Antibody Fv against a MazG-type NTP pyrophosphohydrolase domain: what each mutant did at the interface

Target, the putative MazG catalytic core domain of an NTP pyrophosphohydrolase from the Cyanobacteriota/Melainabacteria group: MDVTEATDLIWSNRKYKTTSEKEVVSHLNEEVAGCLNALLRGDRAAAQAELEDALSCLLIAFKTMGTDPEKAIYRQLEKMKQQPGRVMYIYQDKVEIRVNNEVKGGWSIWSAEDLKDAEKMAREFNCEVIRVGKEDDSRQLTLEIPGK
Starting antibody, heavy-chain and light-chain variable domains: VH: EVQLQQSGPELVQPGASVKISCKTSGYNILFLELHWVKQSHGKSLEWIGGIRAFSGRTSYKQSFKDKATLTVDKSSSTAYMELNSLTSEDSAVYYCATLGFAYWGQGTLVTVSA VL: DILLTQSPAILSVSPGERVSFSCRASQSVSDRLHWFQQRINGSPRLLIEYASILQSGIPSRFSGSGSGTDFTLTINSVESEDIADYYCQQDYQLPPTFGSGTKLEIK

A model of the two together, with the target as the first chain:
Amino acid sequence: MDVTEATDLIWSNRKYKTTSEKEVVSHLNEEVAGCLNALLRGDRAAAQAELEDALSCLLIAFKTMGTDPEKAIYRQLEKMKQQPGRVMYIYQDKVEIRVNNEVKGGWSIWSAEDLKDAEKMAREFNCEVIRVGKEDDSRQLTLEIPGK
Amino acid sequence: EVQLQQSGPELVQPGASVKISCKTSGYNILFLELHWVKQSHGKSLEWIGGIRAFSGRTSYKQSFKDKATLTVDKSSSTAYMELNSLTSEDSAVYYCATLGFAYWGQGTLVTVSA
Amino acid sequence: DILLTQSPAILSVSPGERVSFSCRASQSVSDRLHWFQQRINGSPRLLIEYASILQSGIPSRFSGSGSGTDFTLTINSVESEDIADYYCQQDYQLPPTFGSGTKLEIK
């Protein structure tokens, strides 16, 4: 079952057949608040039930607003590809840490221990790591994609 | 932009110790290496050492290994340099710097007088 | 340690003149030579990285050239705000070292 089929099924079985856009979004907000309240009290089962109800409200809201949920998912996935997180560039002689392509940190590499520290930080802070080659290194980037 | 704010001037007696602070803001100190540099009056700049805040790893110019001690307090985002056994030759302006030497503190004047 | 020798110790020029600062390293530092400006009572300010890369916010009248052992900083038309001491610095080899400095004066 794809998301479009699931949305059509949820729509067809919705409890309130004449609900406006604002009413559906109000119901969604109530379910999300319920989920948060359950998490705050440590009731994970209640939180999951509220989250499942919120999912139904969201799909109904898509139908009410005329939004294609499949296209919405693809747009979100594309935004995620275009939003770089924290990236560590490892050059022969230095490390740079960039966020949104702005340098936010860095240090010199003088020894193997400095490189080990860089690798440990990249793991601890979930940095994407790009190792730059020895020659005019800005042109010889080697991309490493962290494991999923 | 990273900003480095150093502690104020120090007037100290020979044989004493002094601890200079360098507070970072704007950037996460854990991503930084902090360098310390000495400038005696009318003289050039001399690298003292550096510290990697994430690991605490230090490096020192040989002539400063027994003179300076570099530390970092991660919770206050502040780097420190302690100079011990002060003599008149230690009278200077001391700078902290980071991102290599791209950003500098305002300097701390240390005057050692009898 | 790598010694950086700057010459001359003092440059005295008129506004609008082109001026060049020399830095010679005691051994090759490749392109790992950087230039700093320090105005009176100020902190050093990075002008040029890697011999020739002008830093953001630095006027385009500043430029750098060289590699290996001989490096030059140039101001193509000196302005009164350029009165300062100028230093070269290498980070090719520990310890990082700074040059002796050149003072720029306006006649």

Every structure and binding outcome here was computed, not measured, and any of them may be wrong. Residues are numbered sequentially along each chain, so antibody positions may not match the usual schemes.

The site on the target has three parts. One is an acidic helix stretch with Glu113, Asp114 and Asp117, which runs on to Lys120, Met121, Glu124 and Phe125. Another is strand surface, from Lys94 to Ile97 and from Glu102 to Ser108, including Trp107. The third is loop residues, chiefly Asp93 and Trp110. In the starting model the heavy-chain covered the helix and most of the strands, while the light-chain sat near Asp93, Lys94 and Trp110.

1. The first mutant carried three changes: heavy-chain Leu99Phe in CDR-H3, light-chain Tyr50Gln in CDR-L2 and light-chain Tyr92Pro in CDR-L3. Leu99 had packed against target Val103 and Gly105, Tyr50 had hydrogen-bonded to Lys94, and Tyr92 had made only slight contact with Trp110. The trio was evaluated for its effect on binding to the target, and the predicted call was neutral, so the starting antibody remained the best design so far. Phe99 moved onto Lys94, Glu96, Gly106 and Trp107, but Gln50 lost its contact and Pro92 touched little. The new aromatic contacts may have been offset by losses elsewhere, including the heavy-chain Arg52 salt bridge with Asp117.

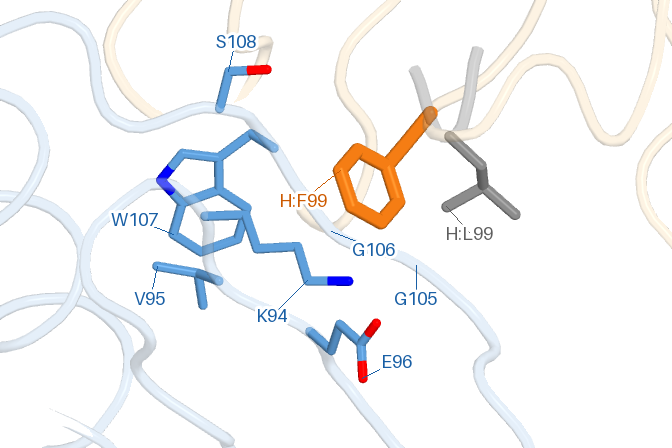
Heavy-chain Leu99Phe near target Lys94, Glu96, Gly106 and Trp107, with the old side chain in gray, the new one in orange and the target's residues in blue. Dashes in these pictures mark polar contacts in a single prediction; the text follows the consensus of the predictions, so the two can differ.

2. The next mutant had one change, heavy-chain Arg52Leu in CDR-H2. Arg52 had packed on Trp107, hydrogen-bonded to the backbone of Ser108 and formed salt bridges with Asp114 and Asp117. The predicted interface with Arg52Leu was likely equal to that of the best design so far, which stayed in place. Leu52 kept the packing on Trp107 and also lay against Asp117, while heavy-chain Arg57 picked up a salt bridge with Asp114. That neighboring arginine probably made up for some of the lost charge.

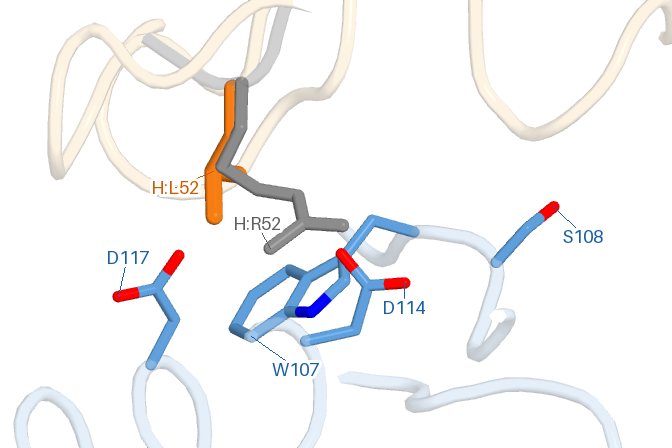
Heavy-chain Arg52Leu beside target Trp107, Ser108, Asp114 and Asp117.

3. This mutant combined heavy-chain Glu33Gln in CDR-H1 with heavy-chain Leu99Thr in CDR-H3. Glu33 had packed on Trp107 and hydrogen-bonded to the backbone of Ser108; Leu99 had packed on Val103 and Gly105. The model said the pair weakened the interface with the target, and it was dropped. The contacts don't readily explain this, since Gln33 kept both of Glu33's interactions and added a backbone-to-backbone hydrogen bond with Gly106, and Thr99 hydrogen-bonded to that glycine's backbone while packing on Gly106 and Trp107. One possibility is that threonine, smaller and more polar than leucine, buried less greasy surface.

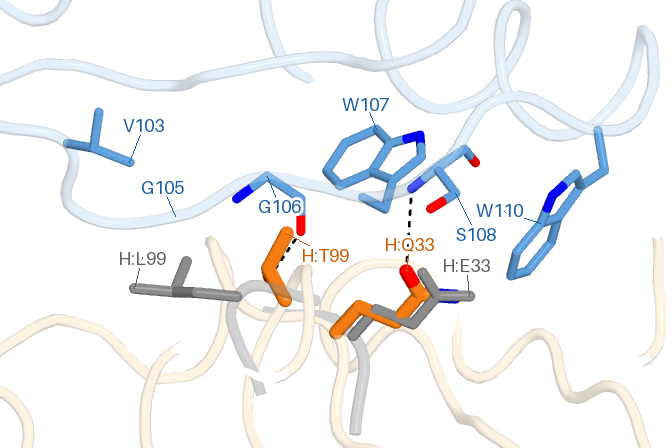
Heavy-chain Glu33Gln and Leu99Thr near target Val103, Gly105, Gly106, Trp107 and Ser108.

4. Three changes came together here: heavy-chain Phe31Leu in CDR-H1, heavy-chain Ser55Thr in CDR-H2 and light-chain Leu94Val in CDR-L3. Phe31 had packed on Arg86, Ile97, Met121 and Phe125, with a backbone-to-backbone hydrogen bond to Gly106. Ser55 had hydrogen-bonded to Asp117, and Leu94 had packed on Trp110. For the binder in complex with the target, this variant was predicted to be affinity-neutral, so nothing was carried forward. Leu31 still covered Ile97, Met121 and Phe125, Thr55 kept the Asp117 hydrogen bond, and Val94 stayed on Trp110. Each replacement resembled the original in character, which probably explains the small effect.

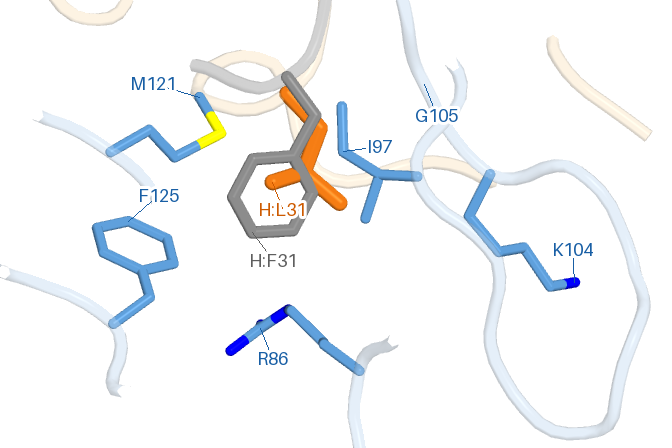
Heavy-chain Phe31Leu near target Arg86, Ile97, Lys104, Met121 and Phe125.

5. This mutant paired heavy-chain Glu33Arg in CDR-H1 with light-chain Tyr92Leu in CDR-L3. Glu33 had packed on Trp107 and hydrogen-bonded to the backbone of Ser108, close to the acidic helix. Tyr92 had only grazed Trp110. Swapping in both was predicted to leave the antibody a stronger binder of the target, and the pair became the best design so far. Arg33 kept the old interactions, added packing on Trp110 and formed a salt bridge with Asp114; Leu92 still made little contact. Replacing a negative charge with a positive one near an aspartate is a plausible reason, though the two changes weren't separated.

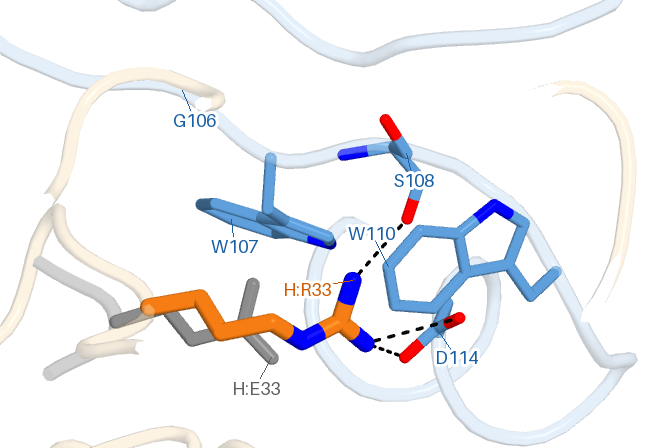
Heavy-chain Glu33Arg beside target Trp107, Ser108, Trp110 and Asp114.

6. With Arg33 and Leu92 in place, the next mutant added heavy-chain Phe31Pro in CDR-H1 and heavy-chain Arg52Phe in CDR-H2. Phe31 still covered Arg86, Ile97, Met121 and Phe125. Arg52 now packed on Trp107 and held a salt bridge with Asp117. The pair was evaluated for its effect on binding to the target, and the predicted call was unfavorable, so it was discarded. Pro31 kept the backbone hydrogen bond to Gly106 but no longer reached Ile97, while Phe52 packed on Trp107, Asp114 and Asp117. The smaller proline probably covered less of the greasy patch, but Phe52's share is unknown.

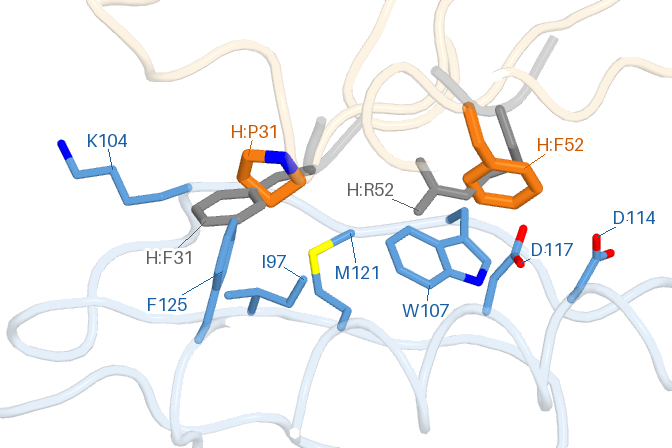
Heavy-chain Phe31Pro and Arg52Phe near target Ile97, Trp107, Asp114, Asp117, Met121 and Phe125.

7. Next came heavy-chain Phe54Met in CDR-H2, light-chain Leu54Asn in CDR-L2 and light-chain Asp91Thr in CDR-L3. Heavy-chain Phe54 had packed on Lys120, Met121, Glu124 and Phe125. Light-chain Leu54 had no steady contact, and Asp91 had used its backbone to hydrogen-bond to Trp110. The predicted interface of this mutant was likely equal to that of the best design so far, which was kept. Met54 packed on the same four residues, Asn54 still touched nothing steadily, and Thr91 kept the backbone hydrogen bond. Methionine is also large and hydrophobic, so it probably suited the same patch.

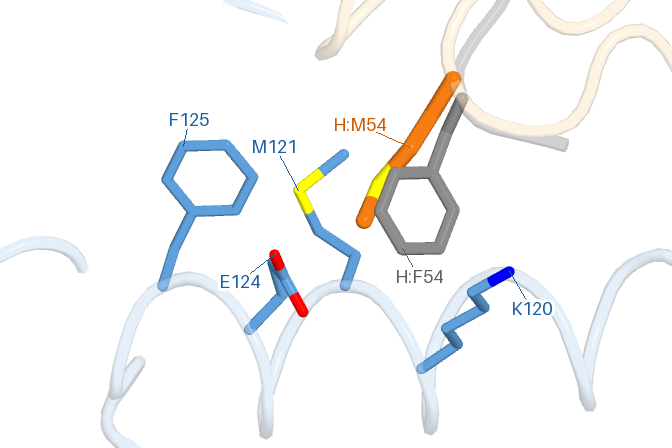
Heavy-chain Phe54Met near target Lys120, Met121, Glu124 and Phe125, with the old binder laid onto the new pose.

8. Light-chain Asp91Ser in CDR-L3 was then tried alone. Asp91 had offered its backbone, not its side chain, to Trp110. The model said this change left the interface with the target intact, and the best design so far was unchanged. Ser91 made the same backbone hydrogen bond. Light-chain Arg32 lost hydrogen bonds to Asp93 and Ser108, while heavy-chain Arg52 regained a salt bridge with Asp114. Because the contact at 91 came from the backbone, the side chain probably mattered little.

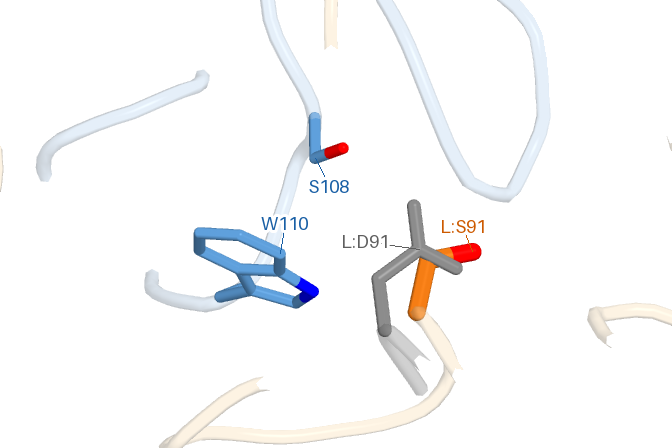
Light-chain Asp91Ser beside target Ser108 and Trp110.

9. Heavy-chain Arg52Leu returned, this time alongside Arg33. Arg52 had been packing on Trp107 and forming a salt bridge with Asp117. For the antibody in complex with the target, the change was predicted to be affinity-enhancing, and it was carried forward. Leu52 packed on Trp107 and Asp117, and heavy-chain Arg57 gained packing on Asp114. The same change had looked neutral with Glu33. With Arg33 supplying positive charge nearby, a hydrophobic side chain against the tryptophan may have been the better use of position 52.

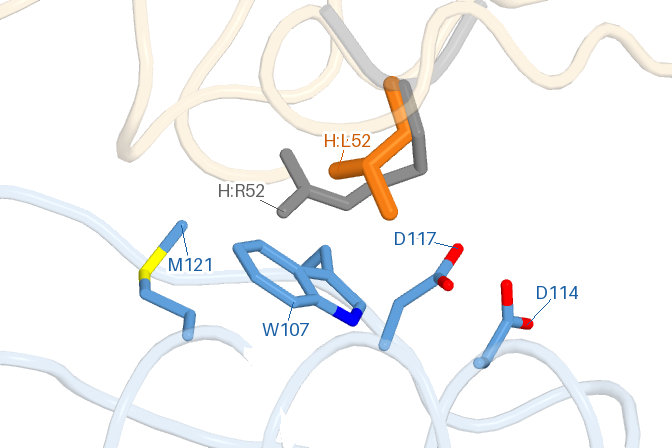
Heavy-chain Arg52Leu near target Trp107, Asp114, Asp117 and Met121.

10. This mutant had light-chain Asp31Leu in CDR-L1, where the aspartate had no steady contact with the target. Swapping it in was predicted to leave the antibody an equally good binder, so the best design so far stood. Leu31 made no steady contact either, which fits the lack of effect.

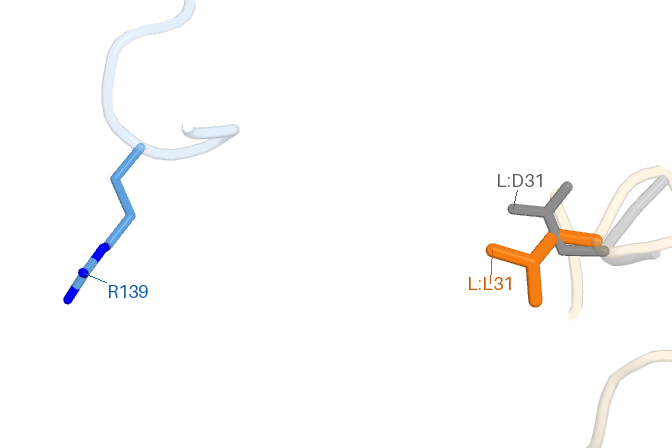
Light-chain Asp31Leu with target Arg139.

11. Light-chain Leu92Phe in CDR-L3 followed. Leu92, carried since the Glu33Arg mutant, had only brushed Trp110. The change was evaluated for its effect on binding to the target, and the predicted call was neutral; Leu92 was retained. Phe92 made the same faint contact, so the extra aromatic bulk apparently found nothing to cover.

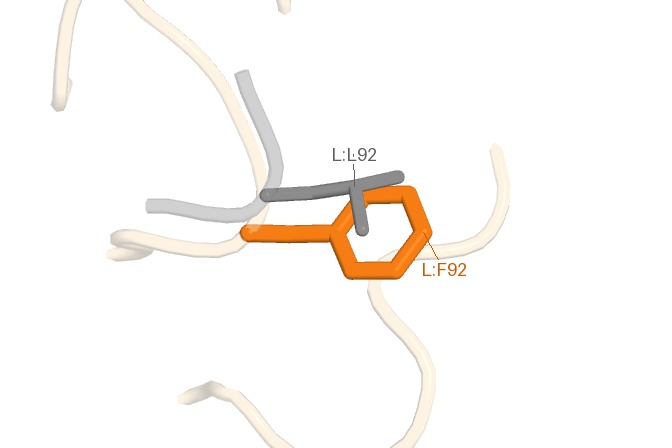
Light-chain Leu92Phe, with no target residue close enough to be drawn.

12. Three changes arrived together: heavy-chain Gly100Phe in CDR-H3, light-chain Ser30Gly in CDR-L1 and light-chain Asp91Ser in CDR-L3. Gly100 and Ser30 had no steady contact, and Asp91 had its backbone hydrogen bond to Trp110. The predicted interface was likely better than that of the best design so far, and all three were carried forward. Phe100 packed on Lys94, Glu96, Gly106 and Trp107, Gly30 touched nothing steadily, and Ser91 kept the backbone bond. The new aromatic surface is the likeliest reason, since Asp91Ser alone had looked neutral, but Gly100Phe was never tested by itself.

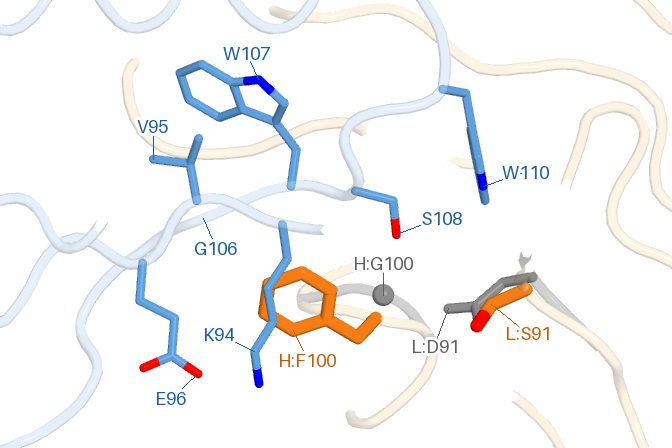
Heavy-chain Gly100Phe and light-chain Asp91Ser near target Lys94, Glu96, Gly106, Trp107 and Trp110, with the old binder laid onto the new pose.

13. The next mutant had light-chain Arg32Lys in CDR-L1 and light-chain Ser91Tyr in CDR-L3. Arg32 had packed on Asp93 and formed a salt bridge with it; Ser91 had its backbone hydrogen bond to Trp110. The model said the pair left the interface with the target intact, and neither change was kept. Lys32 still packed on Asp93 but without the salt bridge, and Tyr91 kept the backbone bond. Lysine's retained positive charge may have helped limit the cost.

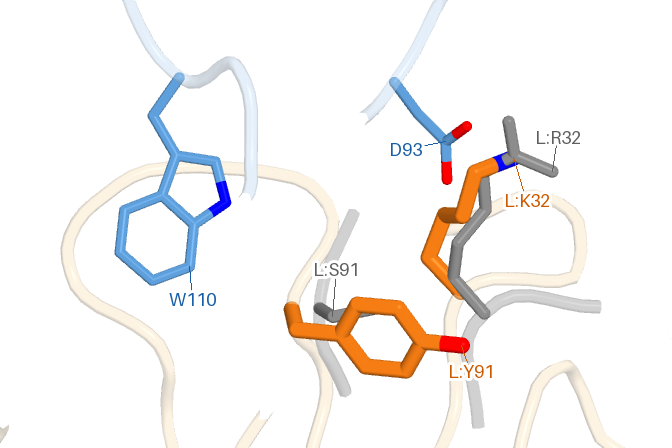
Light-chain Arg32Lys and Ser91Tyr beside target Asp93 and Trp110.

14. Two CDR-H2 changes came next, heavy-chain Ser55Pro and heavy-chain Arg57Lys. Ser55 had hydrogen-bonded to Asp117. Arg57 had packed on Glu113 and Asp114, hydrogen-bonded to the backbone of Glu113, and formed salt bridges with Asp114 and Asp117. For the antibody in complex with the target, the pair was predicted to be affinity-reducing and was rejected. Pro55 only packed on Asp117, while Lys57 formed salt bridges with Glu113 and Asp117 but let go of Asp114. Losing polar contacts with the acidic helix is a likely cause, though the two changes can't be separated.

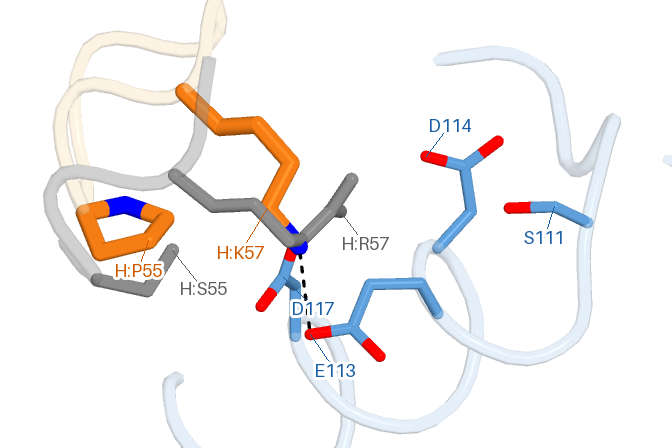
Heavy-chain Arg57Lys and Ser55Pro near target Glu113, Asp114 and Asp117.

15. This mutant carried heavy-chain Thr58Ala in CDR-H2 and heavy-chain Phe100Pro in CDR-H3. Thr58 had no steady contact, whereas Phe100 had packed on Lys94, Glu96, Gly106 and Trp107. Swapping in both was predicted to leave the antibody a weaker binder of the target, and the best design so far held. Ala58 still had no steady contact, and Pro100 made only slight contact with Ser108. Loss of the aromatic ring's packing is the likelier reason, though Thr58Ala wasn't tested alone.

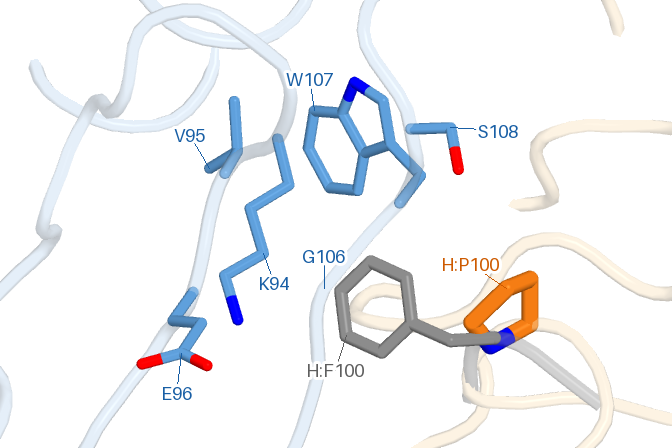
Heavy-chain Phe100Pro near target Lys94, Glu96, Gly106, Trp107 and Ser108.

16. The last mutant joined heavy-chain Leu52Val and Arg57Lys, both in CDR-H2, with light-chain Leu94Pro in CDR-L3. Leu52 had packed on Trp107 and Asp117, Arg57 had its full set of contacts with Glu113, Asp114 and Asp117, and Leu94 had packed on Trp110. The trio was evaluated for its effect on binding to the target, and the predicted call was unfavorable, so it was not adopted. Val52 kept only Trp107. Lys57 gained a hydrogen bond to Ser111 but lost its salt bridge with Asp117, and Pro94 remained on Trp110. Weaker coverage of the acidic helix may be the cause, but no single change can be blamed.

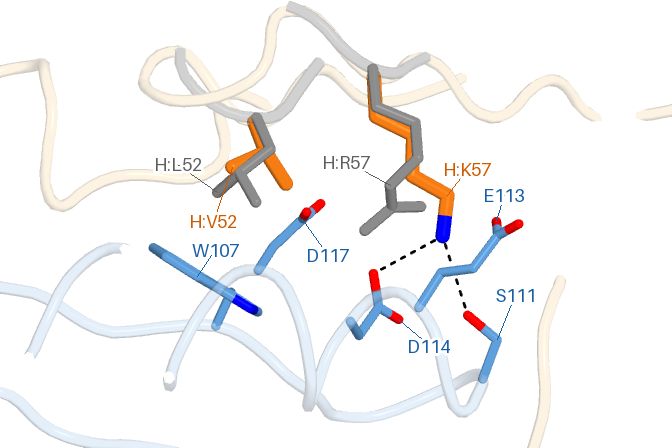
Heavy-chain Arg57Lys and Leu52Val near target Trp107, Ser111, Glu113, Asp114 and Asp117.

The best design overall was therefore the mutant from paragraph 12. It carried heavy-chain Glu33Arg, Arg52Leu and Gly100Phe with light-chain Ser30Gly, Asp91Ser and Tyr92Leu, and was predicted to bind far better than the starting antibody.
Final antibody, heavy-chain and light-chain variable domains: VH: EVQLQQSGPELVQPGASVKISCKTSGYNILFLRLHWVKQSHGKSLEWIGGILAFSGRTSYKQSFKDKATLTVDKSSSTAYMELNSLTSEDSAVYYCATLFFAYWGQGTLVTVSA VL: DILLTQSPAILSVSPGERVSFSCRASQSVGDRLHWFQQRINGSPRLLIEYASILQSGIPSRFSGSGSGTDFTLTINSVESEDIADYYCQQSLQLPPTFGSGTKLEIK

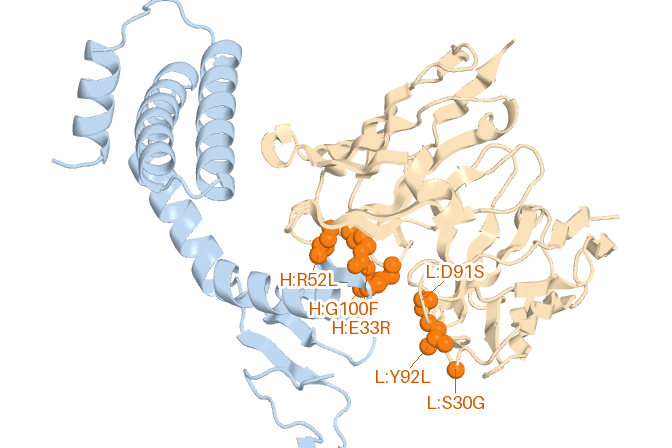
The whole final complex, with the target in pale blue, the binder in pale orange and the side chains that differ from the start as orange spheres.

What the predictions favor for this target is a heavy-chain that matches positive charge to the acidic helix and hydrophobic surface to the strands. Arginine at 33 and 57 suited Asp114 and its acidic neighbors. Lysine at 57 appeared only in weaker combinations, so charge alone may not be enough there, but it was never tested alone. At 52, leucine against Trp107 was favored once Arg33 was present; phenylalanine and valine were seen only in weaker combinations. At 100, the predictions favor a large aromatic side chain over Lys94, Glu96, Gly106 and Trp107, and proline there looks like one to avoid.

Positions 31 and 54 want sizeable hydrophobic side chains facing Met121 and Phe125: leucine at 31 and methionine at 54 both appeared in neutral mutants, while proline at 31 appeared in a weaker one. At 55, a small hydroxyl side chain seems safe, and proline is doubtful.

The light-chain looked more forgiving. Position 91 worked through its backbone, so several side chains were tolerated; a positive charge at 32 suited Asp93, and a hydrophobic residue at 94 suited Trp110. Changes at 31 and 92, where contact was faint or absent, are predicted to gain little.